Substitutions in a minibinder against a 4'-phosphopantetheinyl transferase domain protein

The target is a bacterial 4'-phosphopantetheinyl transferase domain-containing protein.

Target sequence: MELFYINSQEFLHTHDLDFLKSYLEGRSFKSEKRLVEFALGRFLVKTAAEKFYGIKDTAIVINNSKPEFEHGGLHFSITHSARVVMAVFDKNPCGIDLEVMKPRDFKSLSARYDKCLTTAEEFYSFWTELEAGIKLQMPVRGKFTRRFQDKFMLTVVSSEAISSPPSCTNLPVS

Starting binder sequence: MINLDEEGDFDIVMDDNGDIYLVFYESPDFATLVLVELNEDGQPKPVSSREVPLIDEDFEDEIFEIVNQ

Folding the sequences together gives this model.
Amino acid sequence: MELFYINSQEFLHTHDLDFLKSYLEGRSFKSEKRLVEFALGRFLVKTAAEKFYGIKDTAIVINNSKPEFEHGGLHFSITHSARVVMAVFDKNPCGIDLEVMKPRDFKSLSARYDKCLTTAEEFYSFWTELEAGIKLQMPVRGKFTRRFQDKFMLTVVSSEAISSPPSCTNLPVS
Amino acid sequence: MINLDEEGDFDIVMDDNGDIYLVFYESPDFATLVLVELNEDGQPKPVSSREVPLIDEDFEDEIFEIVNQ
Repeated sequence: MELFYINSQEFLHTHDLDFLKSYLEGRSFKSEKRLVEFALGRFLVKTAAEKFYGIKDTAIVINNSKPEFEHGGLHFSITHSARVVMAVFDKNPCGIDLEVMKPRDFKSLSARYDKCLTTAEEFYSFWTELEAGIKLQMPVRGKFTRRFQDKFMLTVVSSEAISSPPSCTNLPVS
Repeated sequence: MINLDEEGDFDIVMDDNGDIYLVFYESPDFATLVLVELNEDGQPKPVSSREVPLIDEDFEDEIFEIVNQ
């Protein structure tokens, strides 16, 4: 299981917006922020799959609201939060979520789910695990949760047990 | 199992009451908000849906405000 991420602000220092338009897959966005997040997610998974997994045909289709490689062979999930776009790759089905931790009524919100969580770290560990699980679309058998760059909570999930912490690479794009 | 739209790429939002929404971006002008309930396996089941117009470029804050109104 391997993680790759790109900072969108750093990416746009070395690439123009027209480069990313080729990764829109026929989608249209009013928001430049949304355009960048979507296109950079597609760029990230296609580039990393080619470079690190030797996959030449990186055509993506949507199945049951989940992007997948049309010809299979590698599973991925994409997330974005703030200026970070991140993807997980695995040999088994997987899901990922990345969230900026913000102040909320953690106790009141967690009580809805029969929990008593009082800190951002507790709440966002629960929340990111739940969101990553929704993206997996099958029973969670492995999970790994940690802070990322202090302000984020990150969870990856898999249909199989996760035996070691995933690698995490800032994708070299410049 | 979510079977809401063939167009993937959705966001997940929790409002201040703890309700969970799936957010589908049907077009540049509209999003579909789907209120869900989680089953015992943590998988979402649709309860209701509504379309909301997208007015502002700062989209995430706009959706969060709409679900809390």

All structures and outcomes here come from computed predictions, not from measurements of binding.

Q: Can P28E be regarded as beneficial for engagement of the target?

A: No, it is predicted to be inconsequential. Pro28, in a binder loop, rests against the target's Ser28. Glutamate hydrogen-bonds to that serine and lies against target Lys30, while the backbone of binder Glu7 gains a hydrogen bond to target Arg27. This polar patch seems to accept glutamate without rewarding it. The starting design remains the running best.

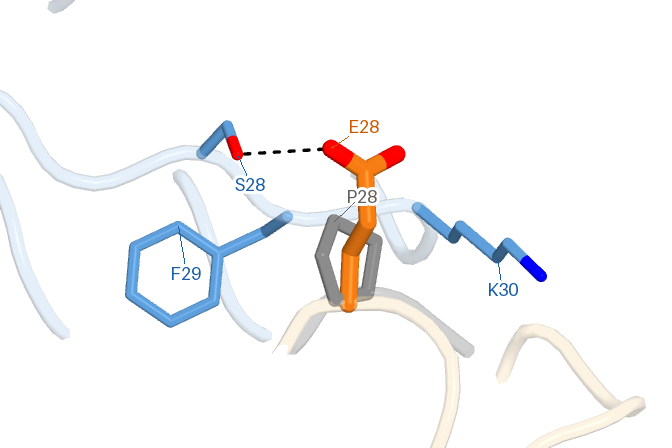
P28E beside target Ser28, Phe29 and Lys30, with the old side chain in gray, the new one in orange and target residues in blue. Each close-up shows one of several predicted models, with close polar atoms joined by dashes; only those that persist from model to model count as bonds in the text.

Q: Is D16F likely to hurt the interaction with the target?

A: Yes, it is predicted to hurt. The binder's loop residue Asp16 forms a salt bridge with target Arg104, whereas phenylalanine has no charge and only grazes target Leu109. The backbone hydrogen bonds from binder Met14 and Asp15 to Arg104 also disappear, suggesting that Asp16 holds the arginine in place for its neighbours. Asp16 stays.

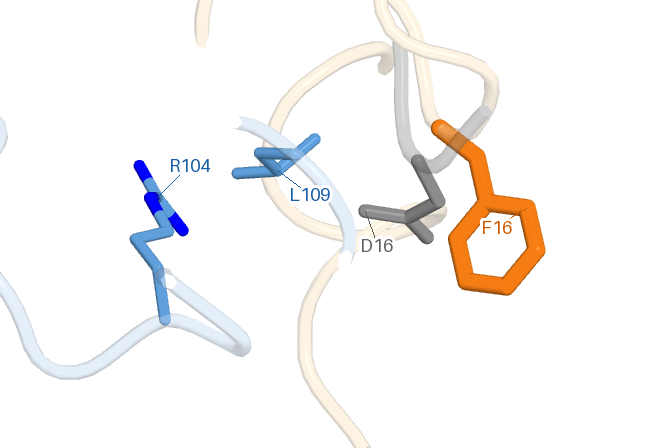
D16F with target Arg104 and Leu109.

Q: Good or bad for binding: L38R?

A: Bad, and by a large predicted margin. Leu38, on the binder's third strand, sits against target Leu130. Arginine finds no lasting partner, and binder Gln43 shifts its hydrogen bond from the backbone of target Gly133 to that of Gln137. The likely cost is trading a hydrophobic contact for a charge beside a nonpolar surface. The mutant is dropped.

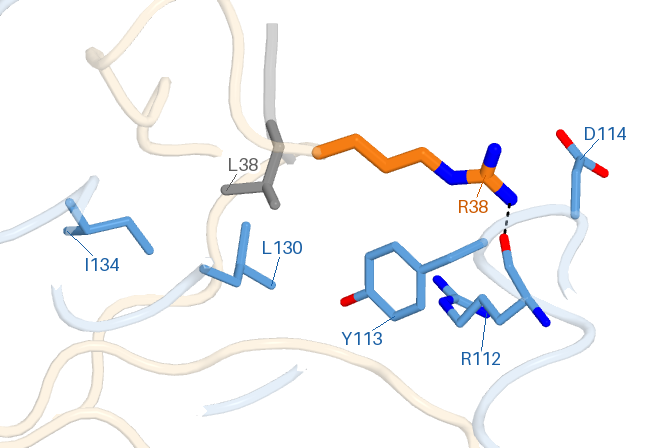
L38R with target Arg112, Tyr113, Asp114, Leu130 and Ile134.

Q: Does D15V strengthen binding to the target?

A: No, predicted binding gets weaker. Asp15, on the binder's first strand, hydrogen-bonds through its backbone to target Arg104. With valine, only a faint contact with target Leu109 remains, and binder Met14 also loses its bond to Arg104. A side chain can evidently matter even when the backbone makes the contact, perhaps by affecting local shape or charge. Asp15 is kept.

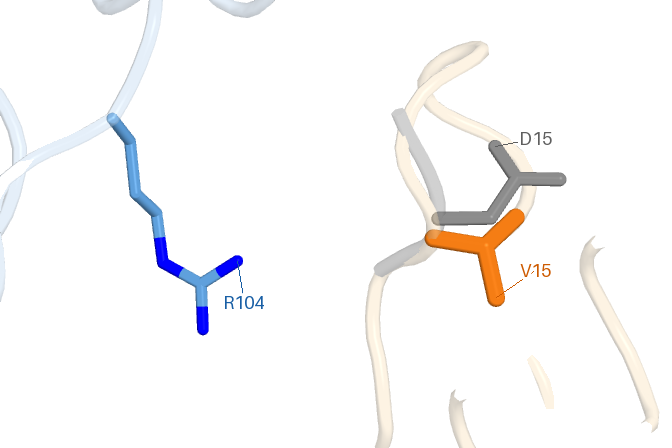
D15V with target Arg104.

Q: Would you expect F24Q to help this binder engage the target?

A: No, it is expected to hinder engagement. Phe24, on the binder's second strand, only brushes target Ser65, and glutamine makes no persistent contact. Binder Leu4 and Glu7 gain contacts, but Asp15 and Asp16 let go of target Arg104. The aromatic ring may support the binder's own fold and so position other residues. Phe24 stays.

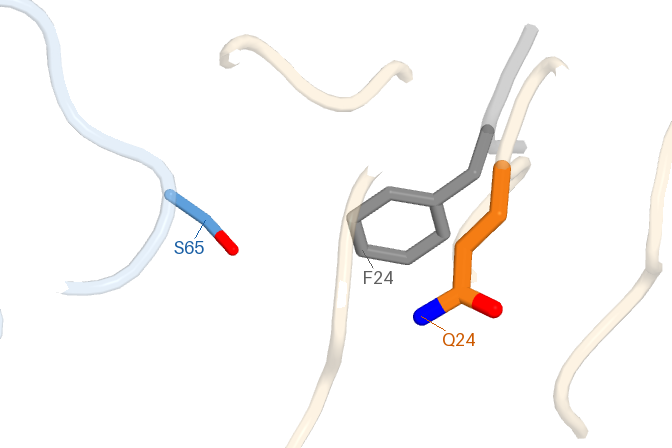
F24Q with target Ser65.

Q: Give a verdict on D16E: tighter, looser, or the same binding?

A: Looser, by prediction. Glutamate keeps the charge of this loop position, yet loses the salt bridge to target Arg104 and merely skims target Leu109. As with D16F, the backbone bonds from binder Met14 and Asp15 to Arg104 go too. The site appears to need aspartate's shorter reach as well as its charge, and the running best is unchanged.

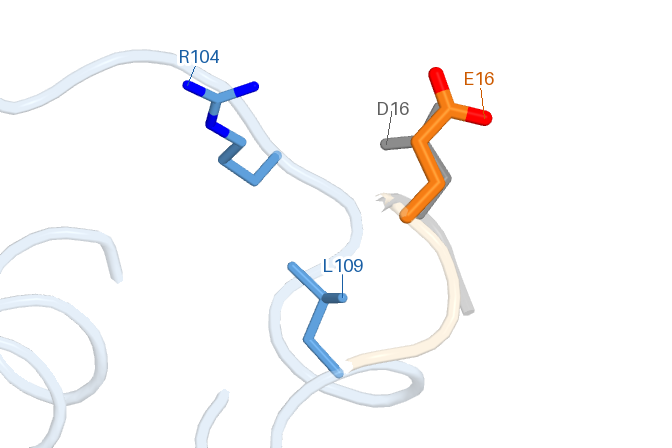
D16E with target Arg104 and Leu109.

Q: Can V13L be regarded as beneficial for engagement of the target?

A: No, it makes little predicted difference. On the binder's first strand, valine and leucine both make only glancing contact with target Trp127, so the added bulk seems to fill nothing useful. Binder Asp9 loses its salt bridge to target Arg27 at no evident cost. The substitution is not carried forward.

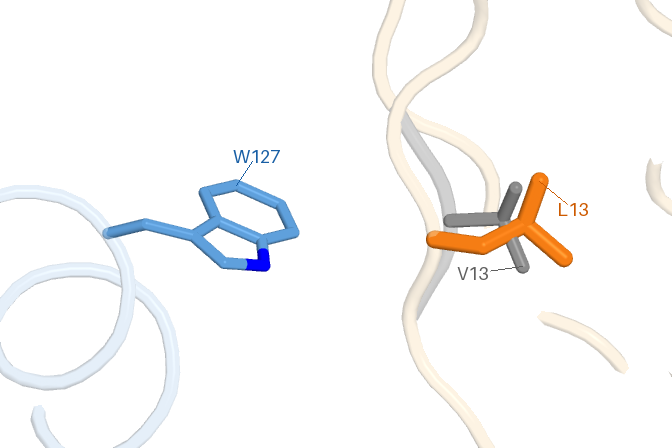
V13L with target Trp127.

Q: Is Y25E likely to hurt the interaction with the target?

A: No, it is predicted to help. Tyr25, on the binder's second strand, leans on target Arg34. Glutamate forms a salt bridge with that arginine, contacts target Phe29 and makes a backbone hydrogen bond to target Arg27. Binder Pro28 also reaches Phe29, although binder Glu60 loses its salt bridge to target Lys33. An acid plausibly suits this basic stretch of the target, and the mutant becomes the running best.

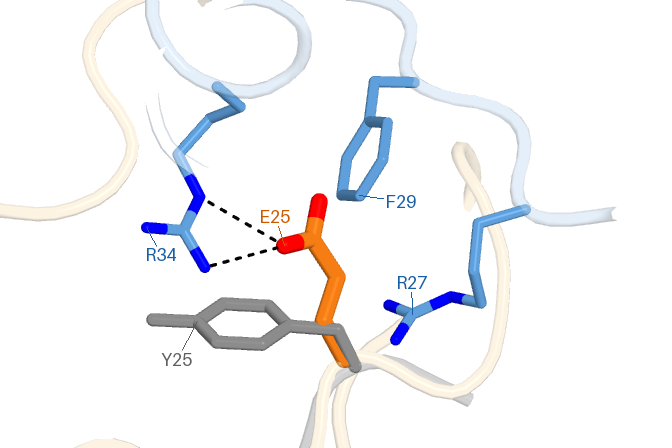
Y25E with target Arg27, Phe29 and Arg34.

Q: Good or bad for binding: I20F?

A: Bad, according to the prediction. Ile20, on the binder's second strand, nestles among target Tyr113, Trp127 and Leu130. Phenylalanine keeps the aromatic partners but exchanges Leu130 for Ile134, and binder Gln43 loses its hydrogen bond to the backbone of target Gly133. Both side chains are hydrophobic, so the ring's size and shape are the probable problem. Ile20 stays.

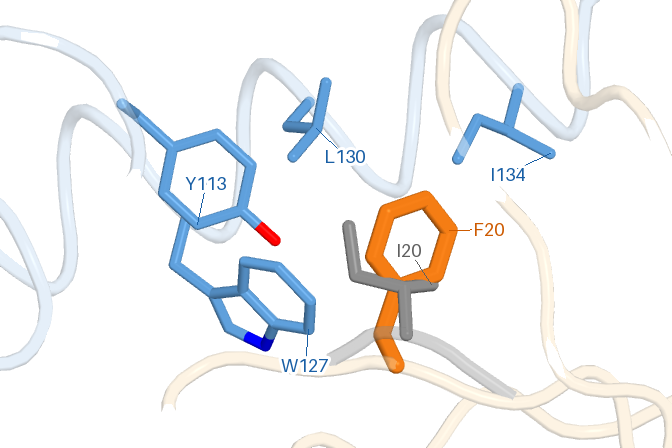
I20F with target Tyr113, Trp127, Leu130 and Ile134.

Q: Does I2L strengthen binding to the target?

A: Yes, it strengthens predicted binding. Position 2 lies in a loop at the binder's N-terminus, where neither isoleucine nor leucine keeps contact with the target. The backbone of binder Glu6 gains a hydrogen bond to target Ser65, so the loop may settle differently, but no direct contact explains the result. The running best now carries I2L/Y25E.

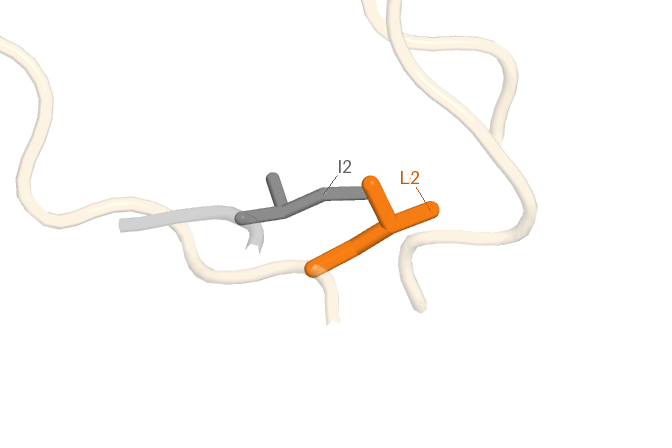
I2L, with no target residue near enough to be drawn.

Q: Would you expect N17K to help this binder engage the target?

A: No, modelled engagement is about the same. This binder loop residue hydrogen-bonds to target Arg112 through its backbone, and lysine preserves that bond. The new side chain adds no contact, which probably explains the indifference. Asn17 is retained.

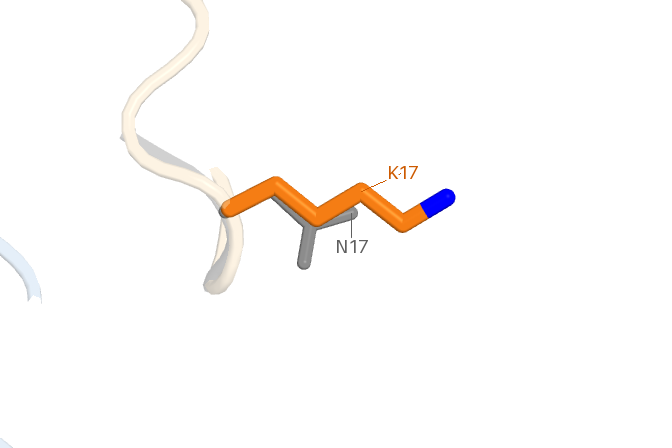
N17K, with no target residue near enough to be drawn.

Q: Give a verdict on E25Y: tighter, looser, or the same binding?

A: Looser, in the prediction. Returning tyrosine to the binder's second strand keeps the backbone bond to target Arg27, but gives up the contact with target Phe29 and reduces the salt bridge with target Arg34 to simple packing. A new salt bridge from binder Asp58 to target Lys33 does not compensate. This suggests that glutamate's advantage lies in its side-chain contacts, and Glu25 stays.

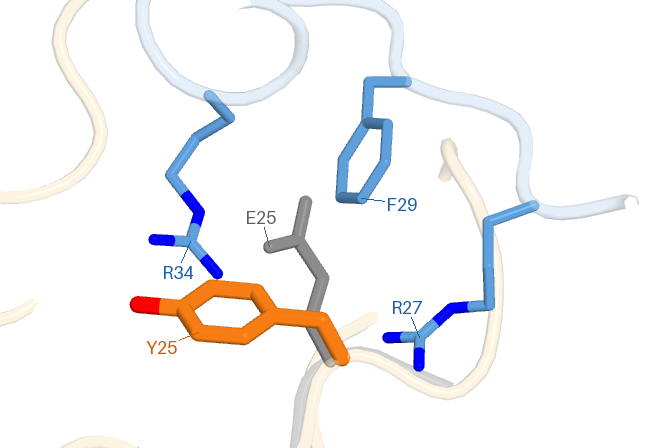
E25Y with target Arg27, Phe29 and Arg34.

Q: Can F10Y be regarded as beneficial for engagement of the target?

A: No, it is predicted to be detrimental. In this binder loop, either ring lies against target Ser65 and Ile134. Binder Ile12 gains a contact with target Lys135, while binder Glu6 loses its backbone bond to Ser65. The added hydroxyl may disturb that neighbourhood, though the ring's own contacts do not explain the decline. Phe10 is kept.

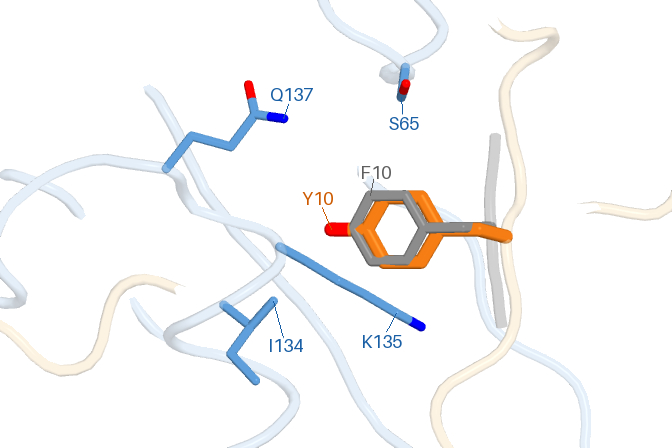
F10Y with target Ser65, Ile134, Lys135 and Gln137.

Q: Is P28W likely to hurt the interaction with the target?

A: Yes, the computed interaction suffers. In the running best, the binder's Pro28 touches target Ser28, Phe29 and Lys30. Tryptophan loses Ser28, and neighbouring binder Asp29 loses its salt bridge to Lys30. The bond from binder Glu6 to target Ser65 also goes. Since glutamate is tolerated here in the starting design, the bulky ring is a likelier cause than the loss of proline from the loop. Pro28 stays.

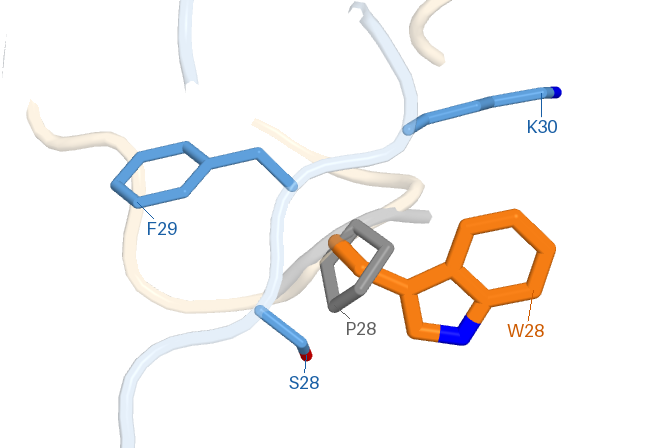
P28W with target Ser28, Phe29 and Lys30.

Q: Good or bad for binding: E25D?

A: Bad, as modelled. Aspartate at this strand position forms salt bridges with target Arg27 and Arg34, but no longer touches target Phe29. Elsewhere, binder Glu6, Ile20 and Pro28 lose contact with target Ser65, Leu130 and Lys30, respectively. The shorter acid may shift the binder as it reaches for the arginines. Charge alone seems insufficient, and Glu25 is retained.

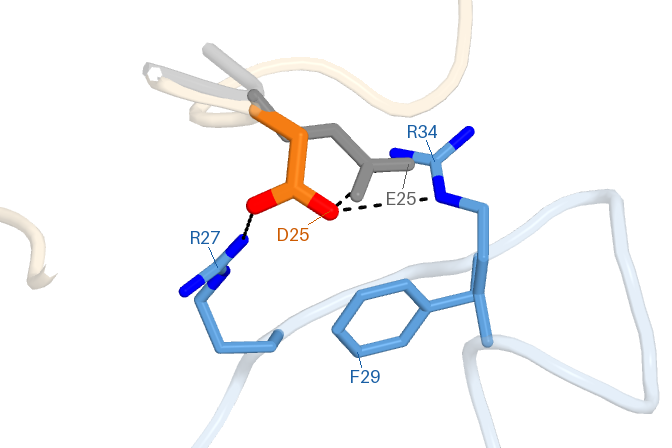
E25D with target Arg27, Phe29 and Arg34.

The best design overall is I2L/Y25E, which is predicted to bind better than the starting design and has a confidently modelled interface.

Final binder sequence: MLNLDEEGDFDIVMDDNGDIYLVFEESPDFATLVLVELNEDGQPKPVSSREVPLIDEDFEDEIFEIVNQ

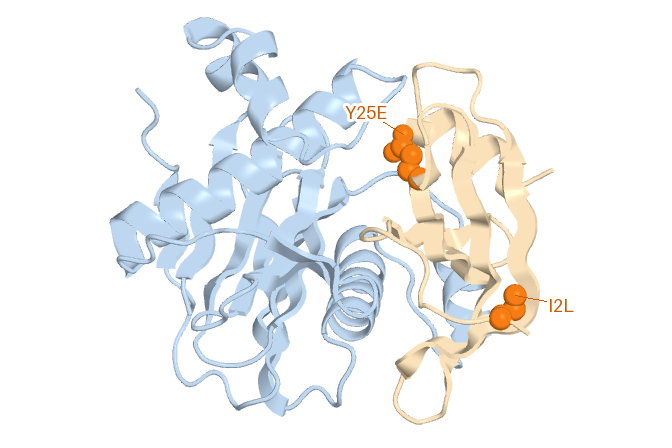
The whole final complex, with the target in pale blue, the binder in pale orange and the I2L/Y25E side chains as orange spheres.

For this target, the predictions favor a closely fitted hydrophobic centre. Binder Phe10, Ile12, Met14, Ile20, Leu38 and Pro44 cover a helical target surface that includes Tyr113, Trp127, Leu130 and Ile134. Among the residues compared, phenylalanine is preferred at 10, isoleucine at 20 and leucine at 38; the roles of the others rest on modelled contacts alone.

Around that centre, the predictions favor acids of the appropriate length: aspartate at binder position 16 for target Arg104, supported by Asp15 next door, and glutamate at 25 to reach both Arg34 and Phe29 on the target. Binder Asp9, Asp11, Asp19 and Asp29, which are untested, also pair with basic target residues. Leu2 and Phe24 are favored in the binder despite little or no direct contact.

The change most strongly disfavored is arginine at binder position 38. The predictions also argue against bulky rings at 20 and 28, an added hydroxyl at 10, removing the acid at 15, 16 or 25, and treating aspartate and glutamate as interchangeable at 16 or 25.